Side-chain swaps in a minibinder against a molybdopterin synthase sulfur carrier subunit

The starting design was a 74-residue minibinder that rested its first and fourth helices against the molybdopterin synthase sulfur carrier subunit from a Pseudomonadota bacterium. Both the structures and the effects on binding were computational predictions, not experimental measurements.

Target: MMGKVNVRFFANLKDLAGTDSLDFEIKDNMTVKEFVSKLLNELPALKAMMEQRRVFISINQEMAQNDDIIKDGDEIGLLPPFSGG

Starting design: DKEEFKALRDIFKDMVREGGFSEEFIAELMEVYDQTGSSEDLIKAIKEKFPEEYEDLAVMFRFLVRQYRKAQAQ

The two are predicted to dock like this:
């Protein structure tokens, strides 16, 4: 079964994405790593920037790790980095 | 709590800078931060003084608070 997430871009990331948010189709048991790879293939300007600077990925406003699983109905945020943590 | 709010000041400042906000805006924002004493008061002040930036700044700050609390492992 296919699911869907809402992707939100914050601050200067909106300009690179060309939008404040978008809906993105996901598969069951999709990891954050797989999601980011698929998303960036569709958003080349963002891909180029993420190769230069860290960007944090959140799932429902919690910091996500590469092996975390994304689920239908999640909100995925791309946020500016911060030190610490 | 007040110790948490103080600890987040410079971290939030850096996060806002990384978000592409000008140093002039950041200086104004941090004056607001210093005039408030809690997360709730800061968010309210941001909404009143910076309505165009409010949604980004509010989510960014709340995200920071959650990550700070998780890192404290309490």
């Amino acid at each position: 079964m296919m699911g869907k997430v809402n992707v939100r871009f914050f601050a200067n990331l909106k300009d690179l994405a060309g939008t404040d948010s978008l809906d993105f189709e996901i598969k069951d048991n999709m990891t954050v790593k797989e999601f980011v790879s698929k998303l960036l293939n569709e958003l080349p300007a963002l891909k180029a920037m993420m190769e230069q600077r860290r960007v944090f990925i959140s799932i429902n406003q919690e910091m996500a790790q590469n092996d975390d699983i994304i689920k239908d109905g999640d909100e995925i945020g791309l946020l500016p980095p911060f030190s610490g943590g | 709590d007040k110790e948490e709010f103080k600890a987040l000041r410079d971290i939030f400042k850096d996060m806002v800078r990384e978000g592409g906000f000008s140093e002039e805006f950041i200086a104004e924002l941090m004056e607001v931060y210093d005039q408030t004493g809690s997360s709730e008061d800061l968010i309210k002040a941001i909404k009143e003084k910076f309505p165009e930036e409010y949604e980004d700044l509010a989510v960014m700050f709340r995200f920071l608070v959650r990550q700070y609390r998780k890192a404290q492992a309490q």

The binder's Ile11, Met15, Met60, Phe63 and Leu64 gathered around a hydrophobic patch formed by target Leu79, Pro80 and Phe82. Around it, binder Glu18, Gly19, Asp56 and Arg66 supplied hydrogen bonds and salt bridges.

Trial 1 swapped glutamate 18 to proline, phenylalanine 63 to methionine and leucine 64 to phenylalanine, and was expected to reduce affinity sharply. Pro18 lost the glutamate's contacts with target Asn12, Arg53 and Pro81, and neighboring Gly19 let go of Asn12 too. The binder's new Met63 reached target Phe10 but left Ser58, Met63 and Phe82, while position 64 stayed against Phe82. The blame could not be assigned to one swap.

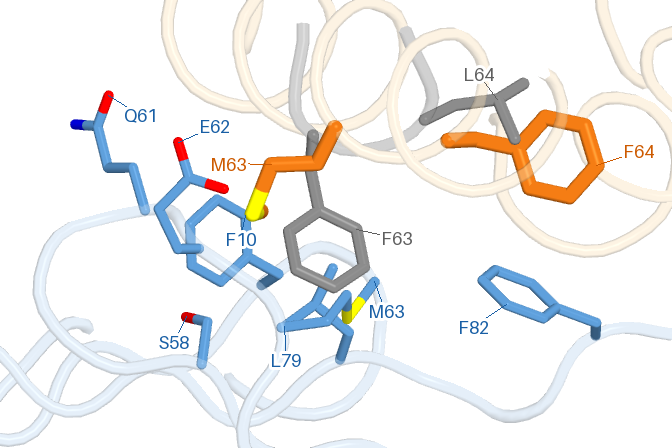
Phenylalanine 63 to methionine and leucine 64 to phenylalanine, old side chains gray and new ones orange, with target residues including Phe10, Leu79 and Phe82 in blue. In every panel, a dashed line is a polar contact in that particular model; the text goes by what most predictions agree on, which may be fewer bonds.

In trial 2, leucine 64 to glutamate was expected to reduce affinity greatly. Leucine had leaned on target Phe82, and the variant had no reliable placement, probably because a carboxylate is costly to bury against an aromatic face.

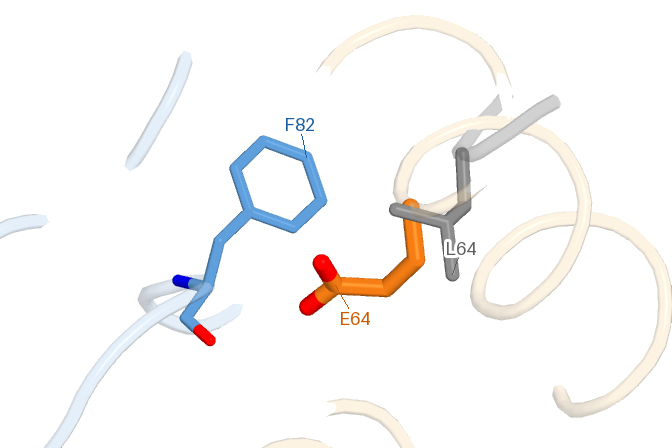
Leucine 64 to glutamate beside target Phe82.

Trial 3, glycine 19 to histidine, brought a large expected reduction in affinity. Gly19 had hydrogen-bonded through its backbone to target Asn12, and the histidine variant could not be docked convincingly. Such a close backbone approach may leave no room for a side chain.

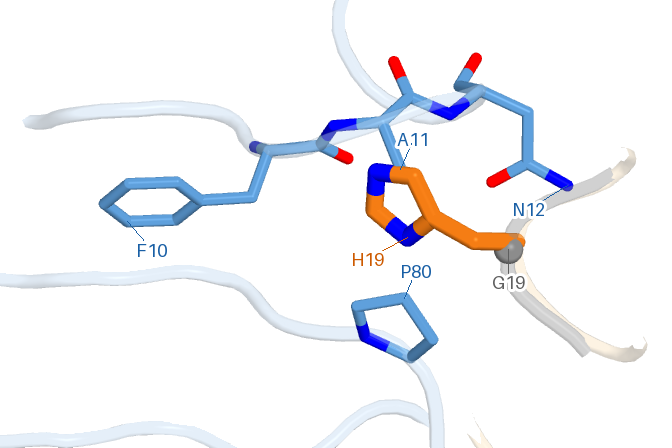
Glycine 19 to histidine, overlaid on the earlier pose near target Ala11 and Asn12.

Aspartate 56 to glutamate, in trial 4, was expected to reduce affinity severely. Aspartate had bonded to the backbone of target Ala11 and paired with Lys14, whereas glutamate left the binding mode uncertain. The charge was unchanged, so the extra methylene plausibly spoiled the geometry.

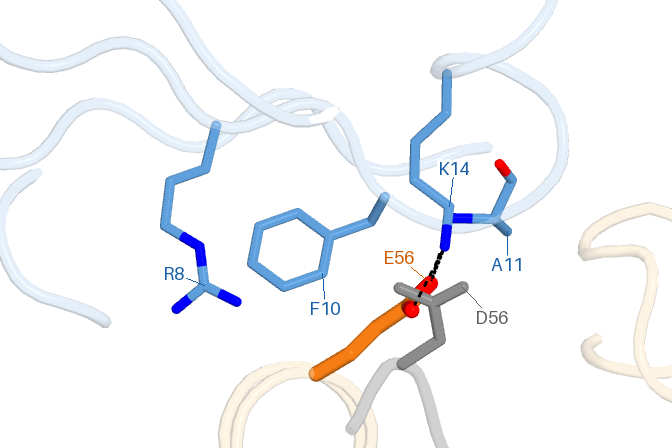
Aspartate 56 to glutamate with target Arg8, Phe10, Ala11 and Lys14.

Trial 5 swapped valine 59 to proline and was expected to enhance affinity. Both residues lay against target Phe10, so the contacts did not explain the gain. This variant became the incumbent, the design on which further swaps were made.

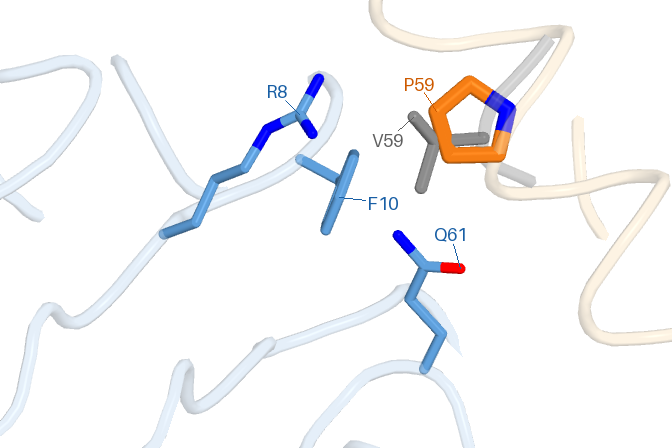
Valine 59 to proline near target Arg8, Phe10 and Gln61.

Trial 6 combined proline 59 to alanine, phenylalanine 63 to valine and arginine 66 to tyrosine, for a steep expected reduction in affinity. Ala59 still met target Phe10, but Val63 touched only Leu79, where the ring had also covered target Phe56, Ser58 and Met63. Tyr66 rested on target Met63, giving up arginine's hydrogen bonds to Gln61 and salt bridge to Glu62. Binder Lys70 lost Glu62 as well. Thinner packing and lost polar bonds may both have mattered.

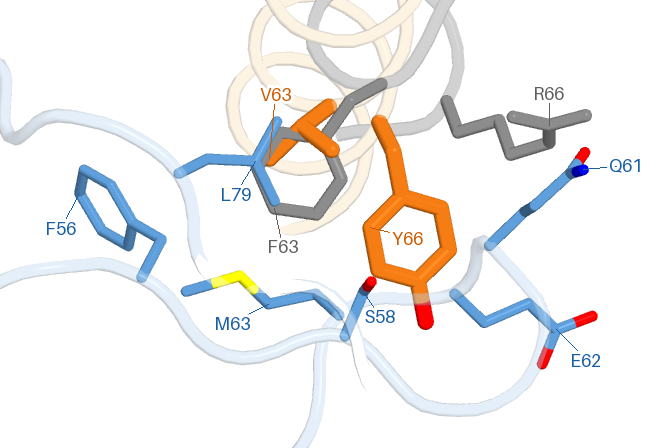
Phenylalanine 63 to valine and arginine 66 to tyrosine among target Phe56, Gln61, Glu62, Met63 and Leu79.

With glutamate 55 to aspartate, trial 7 was expected to reduce affinity greatly. In the incumbent, Glu55 held target Arg8 by a salt bridge and a backbone hydrogen bond. The variant gave no dependable complex, perhaps because the shorter acid could not maintain that arrangement.

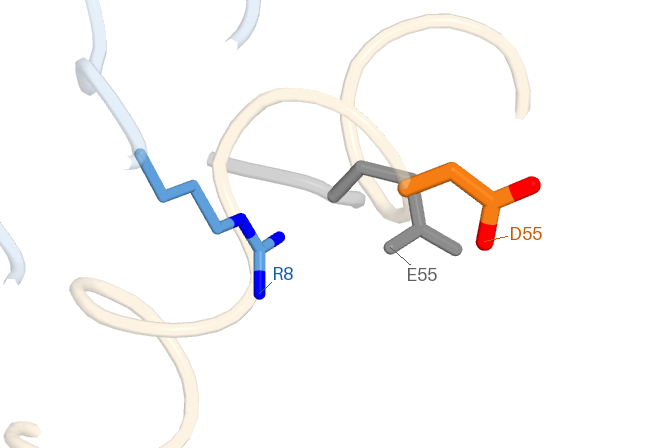
Glutamate 55 to aspartate, overlaid on the earlier pose beside target Arg8.

Trial 8, lysine 49 to arginine, was expected to reduce affinity sharply. Lys49 sat on the third helix without a lasting target contact, so the interface offered no explanation for why the variant's placement became uncertain.

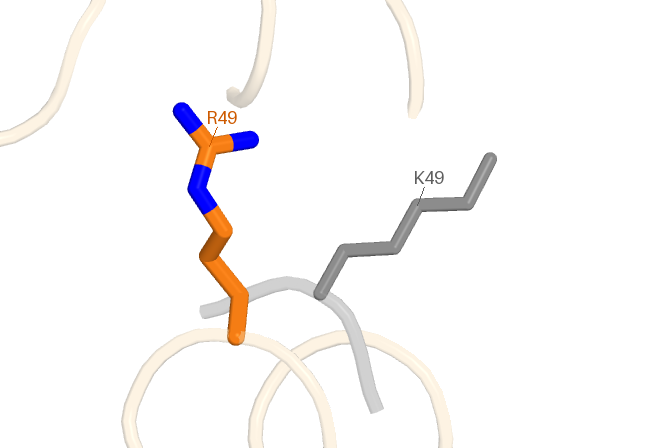
Lysine 49 to arginine, with no target residue near enough to draw.

For phenylalanine 63 to histidine in trial 9, the expectation was much reduced affinity. The phenyl ring had covered target Phe56, Ser58, Met63 and Leu79, and no trustworthy pose emerged without it. The smaller, more polar imidazole probably suited this largely hydrophobic surface poorly.

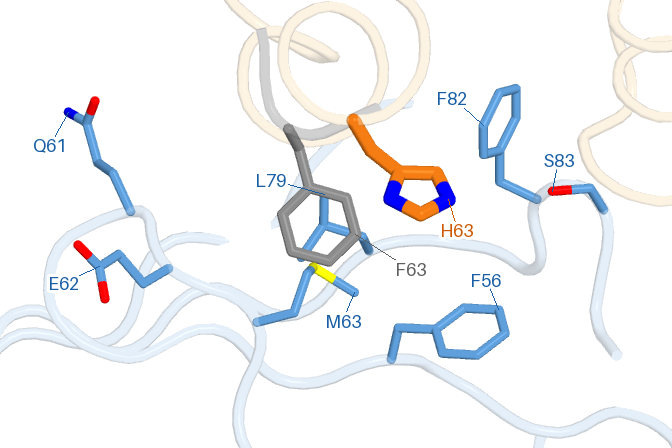
Phenylalanine 63 to histidine among target Phe56, Met63, Leu79 and Phe82.

Trial 10 swapped glutamate 18 to arginine, aspartate 56 to glutamine and lysine 70 to leucine, together expected to reduce affinity severely. The original residues had formed salt bridges with target Arg53, Lys14 and Glu62, respectively. The variant could not be placed reliably, plausibly because those charge pairs were gone.

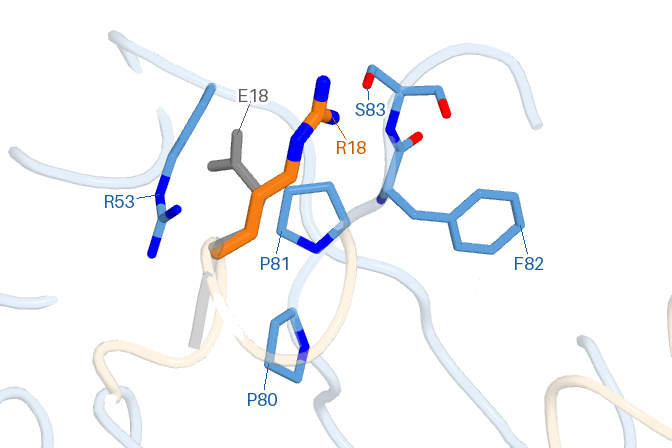
Glutamate 18 to arginine, overlaid on the earlier pose near target Arg53 and Pro81.

Trial 11 swapped glycine 37 to serine, proline 59 to alanine and glutamine 67 to glutamate, and was expected to enhance affinity. Loop position 37 made no steady target contact either way, and Ala59 stayed on target Phe10. Glu67 kept glutamine's packing against target Met63, added a hydrogen bond to its backbone and reached Phe82. Meanwhile, binder Glu18 switched from target Arg53 to Arg54, Asp56 gained packing against target Phe10, and Met15 left target Leu79. Glu67 looked the likeliest contributor, though it was never tested alone. All three swaps passed into the new incumbent.

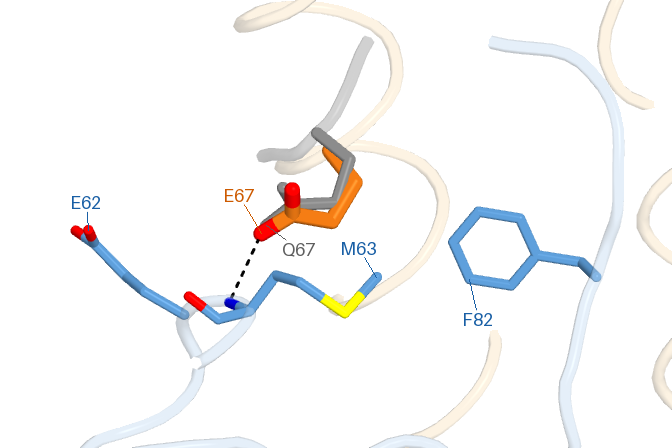
Glutamine 67 to glutamate with target Glu62, Met63 and Phe82.

Lysine 6 to glutamate, in trial 12, was expected to leave affinity about unchanged. Neither residue engaged the target consistently, and the incumbent kept its lysine.

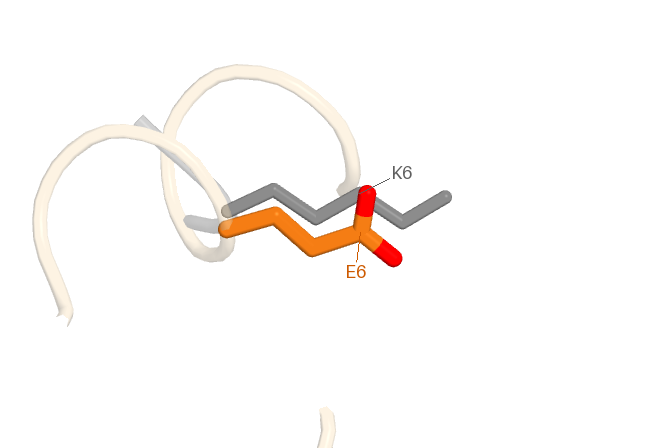
Lysine 6 to glutamate, with no target residue close enough to show.

Trial 13 joined lysine 6 to aspartate, isoleucine 11 to proline and glutamate 67 to glutamine, and was expected to reduce affinity. Position 6 remained out of contact. Pro11 only grazed target Phe82, where isoleucine had packed, and Gln67 bonded to the backbone of target Gln61 instead of Met63. Either change could have outweighed a new hydrogen bond from binder Asp14 to target Ser83.

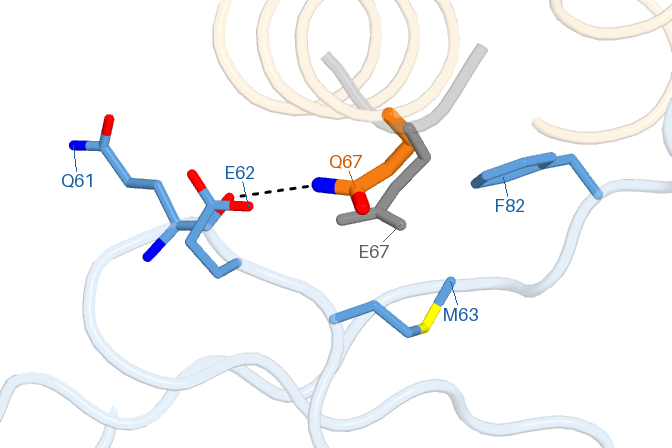
Glutamate 67 to glutamine with target Gln61, Glu62, Met63 and Phe82.

In trial 14, aspartate 56 to asparagine, phenylalanine 63 to histidine and glutamate 67 to methionine were expected to reduce affinity greatly. Asn56 kept the bond to target Ala11 but lost the Lys14 salt bridge and Phe10 packing. His63 touched only target Phe10, Gln61 and Leu79, and Met67 could not hydrogen-bond to target Met63. The result agreed with the earlier single swaps at positions 56 and 63, without isolating a cause.

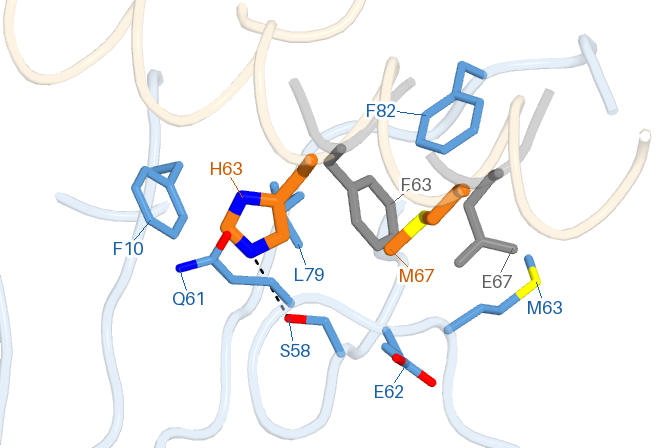
Phenylalanine 63 to histidine and glutamate 67 to methionine near target Phe10, Gln61, Met63, Leu79 and Phe82.

Trial 15 repeated glutamate 55 to aspartate, with essentially no expected change in affinity. In this incumbent Glu55 merely brushed target Arg8, and Asp55 brushed Phe10. Unlike in trial 7, there was no salt bridge to lose, which may explain the tolerance. The swap was not kept.

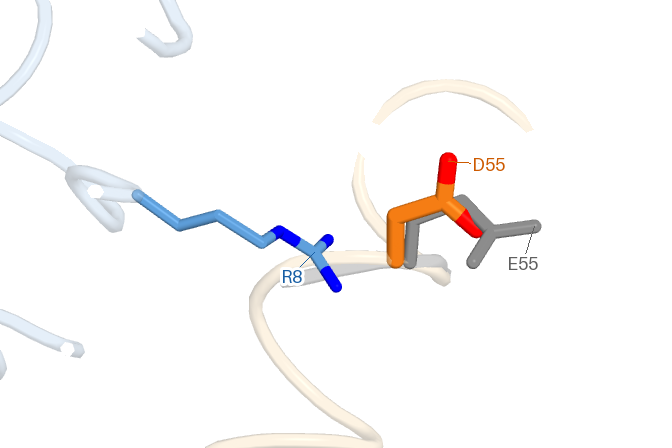
Glutamate 55 to aspartate beside target Arg8.

Glycine 19 to aspartate, phenylalanine 63 to tyrosine and tyrosine 68 to phenylalanine made up trial 16, which was expected to reduce affinity sharply. No credible pose remained. Binder Tyr68 had only skimmed target Gly85, so the likelier causes were crowding at Gly19's backbone bond to target Asn12 or the added hydroxyl at closely packed position 63.

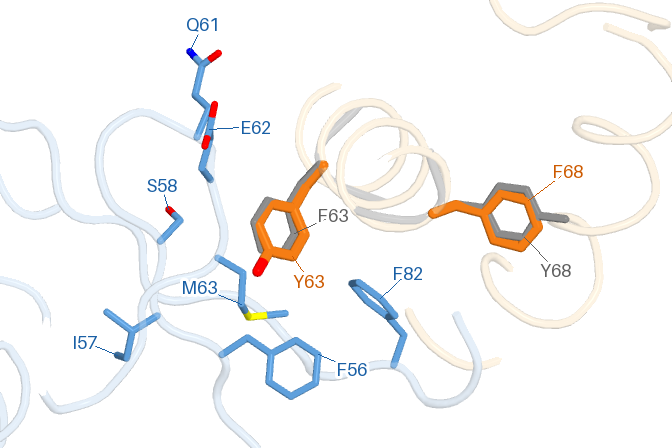
Phenylalanine 63 to tyrosine and tyrosine 68 to phenylalanine, overlaid on the earlier pose near target Phe56, Ser58, Met63 and Phe82.

The best design was the incumbent from trial 11. Its net swaps, glycine 37 to serine, valine 59 to alanine and glutamine 67 to glutamate, were together expected to enhance affinity greatly over the start, and its interface was modeled with confidence.

Final design: DKEEFKALRDIFKDMVREGGFSEEFIAELMEVYDQTSSSEDLIKAIKEKFPEEYEDLAAMFRFLVREYRKAQAQ

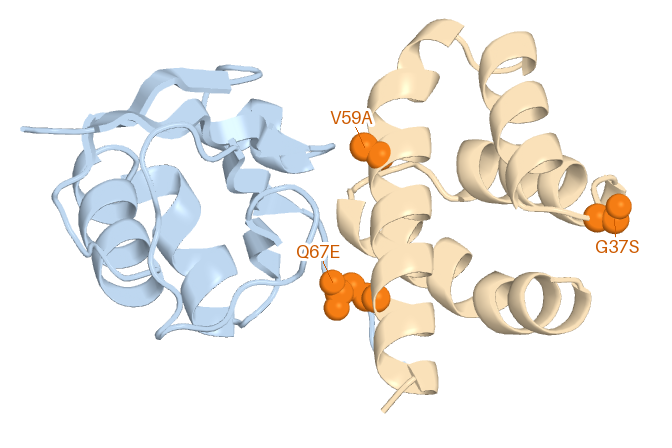
The final complex, with the target pale blue, the binder pale orange and side chains that differ from the start as orange spheres.

Overall, the predictions favored a hydrophobic center of binder Ile11, Met15, Met60 and Leu64 around target Pro80 and Phe82, with Phe63 spanning target Phe56, Met63 and Leu79. At position 59, proline or alanine served against target Phe10. Around the rim, the models preferred glycine at 19 against target Asn12, a short acid at 56 for target Ala11 and Lys14, and glutamate at 18 near target Arg53 and Arg54. They also favored binder Arg66 and Glu67 along target Gln61 to Met63, although the evidence for positions 11, 18, 66 and 67 came only from combined swaps, and positions 15 and 60 were never varied. The predictions argued against a charge at 64, a smaller or more polar residue at 63, bulk at 19, and lengthening or neutralizing the acid at 56.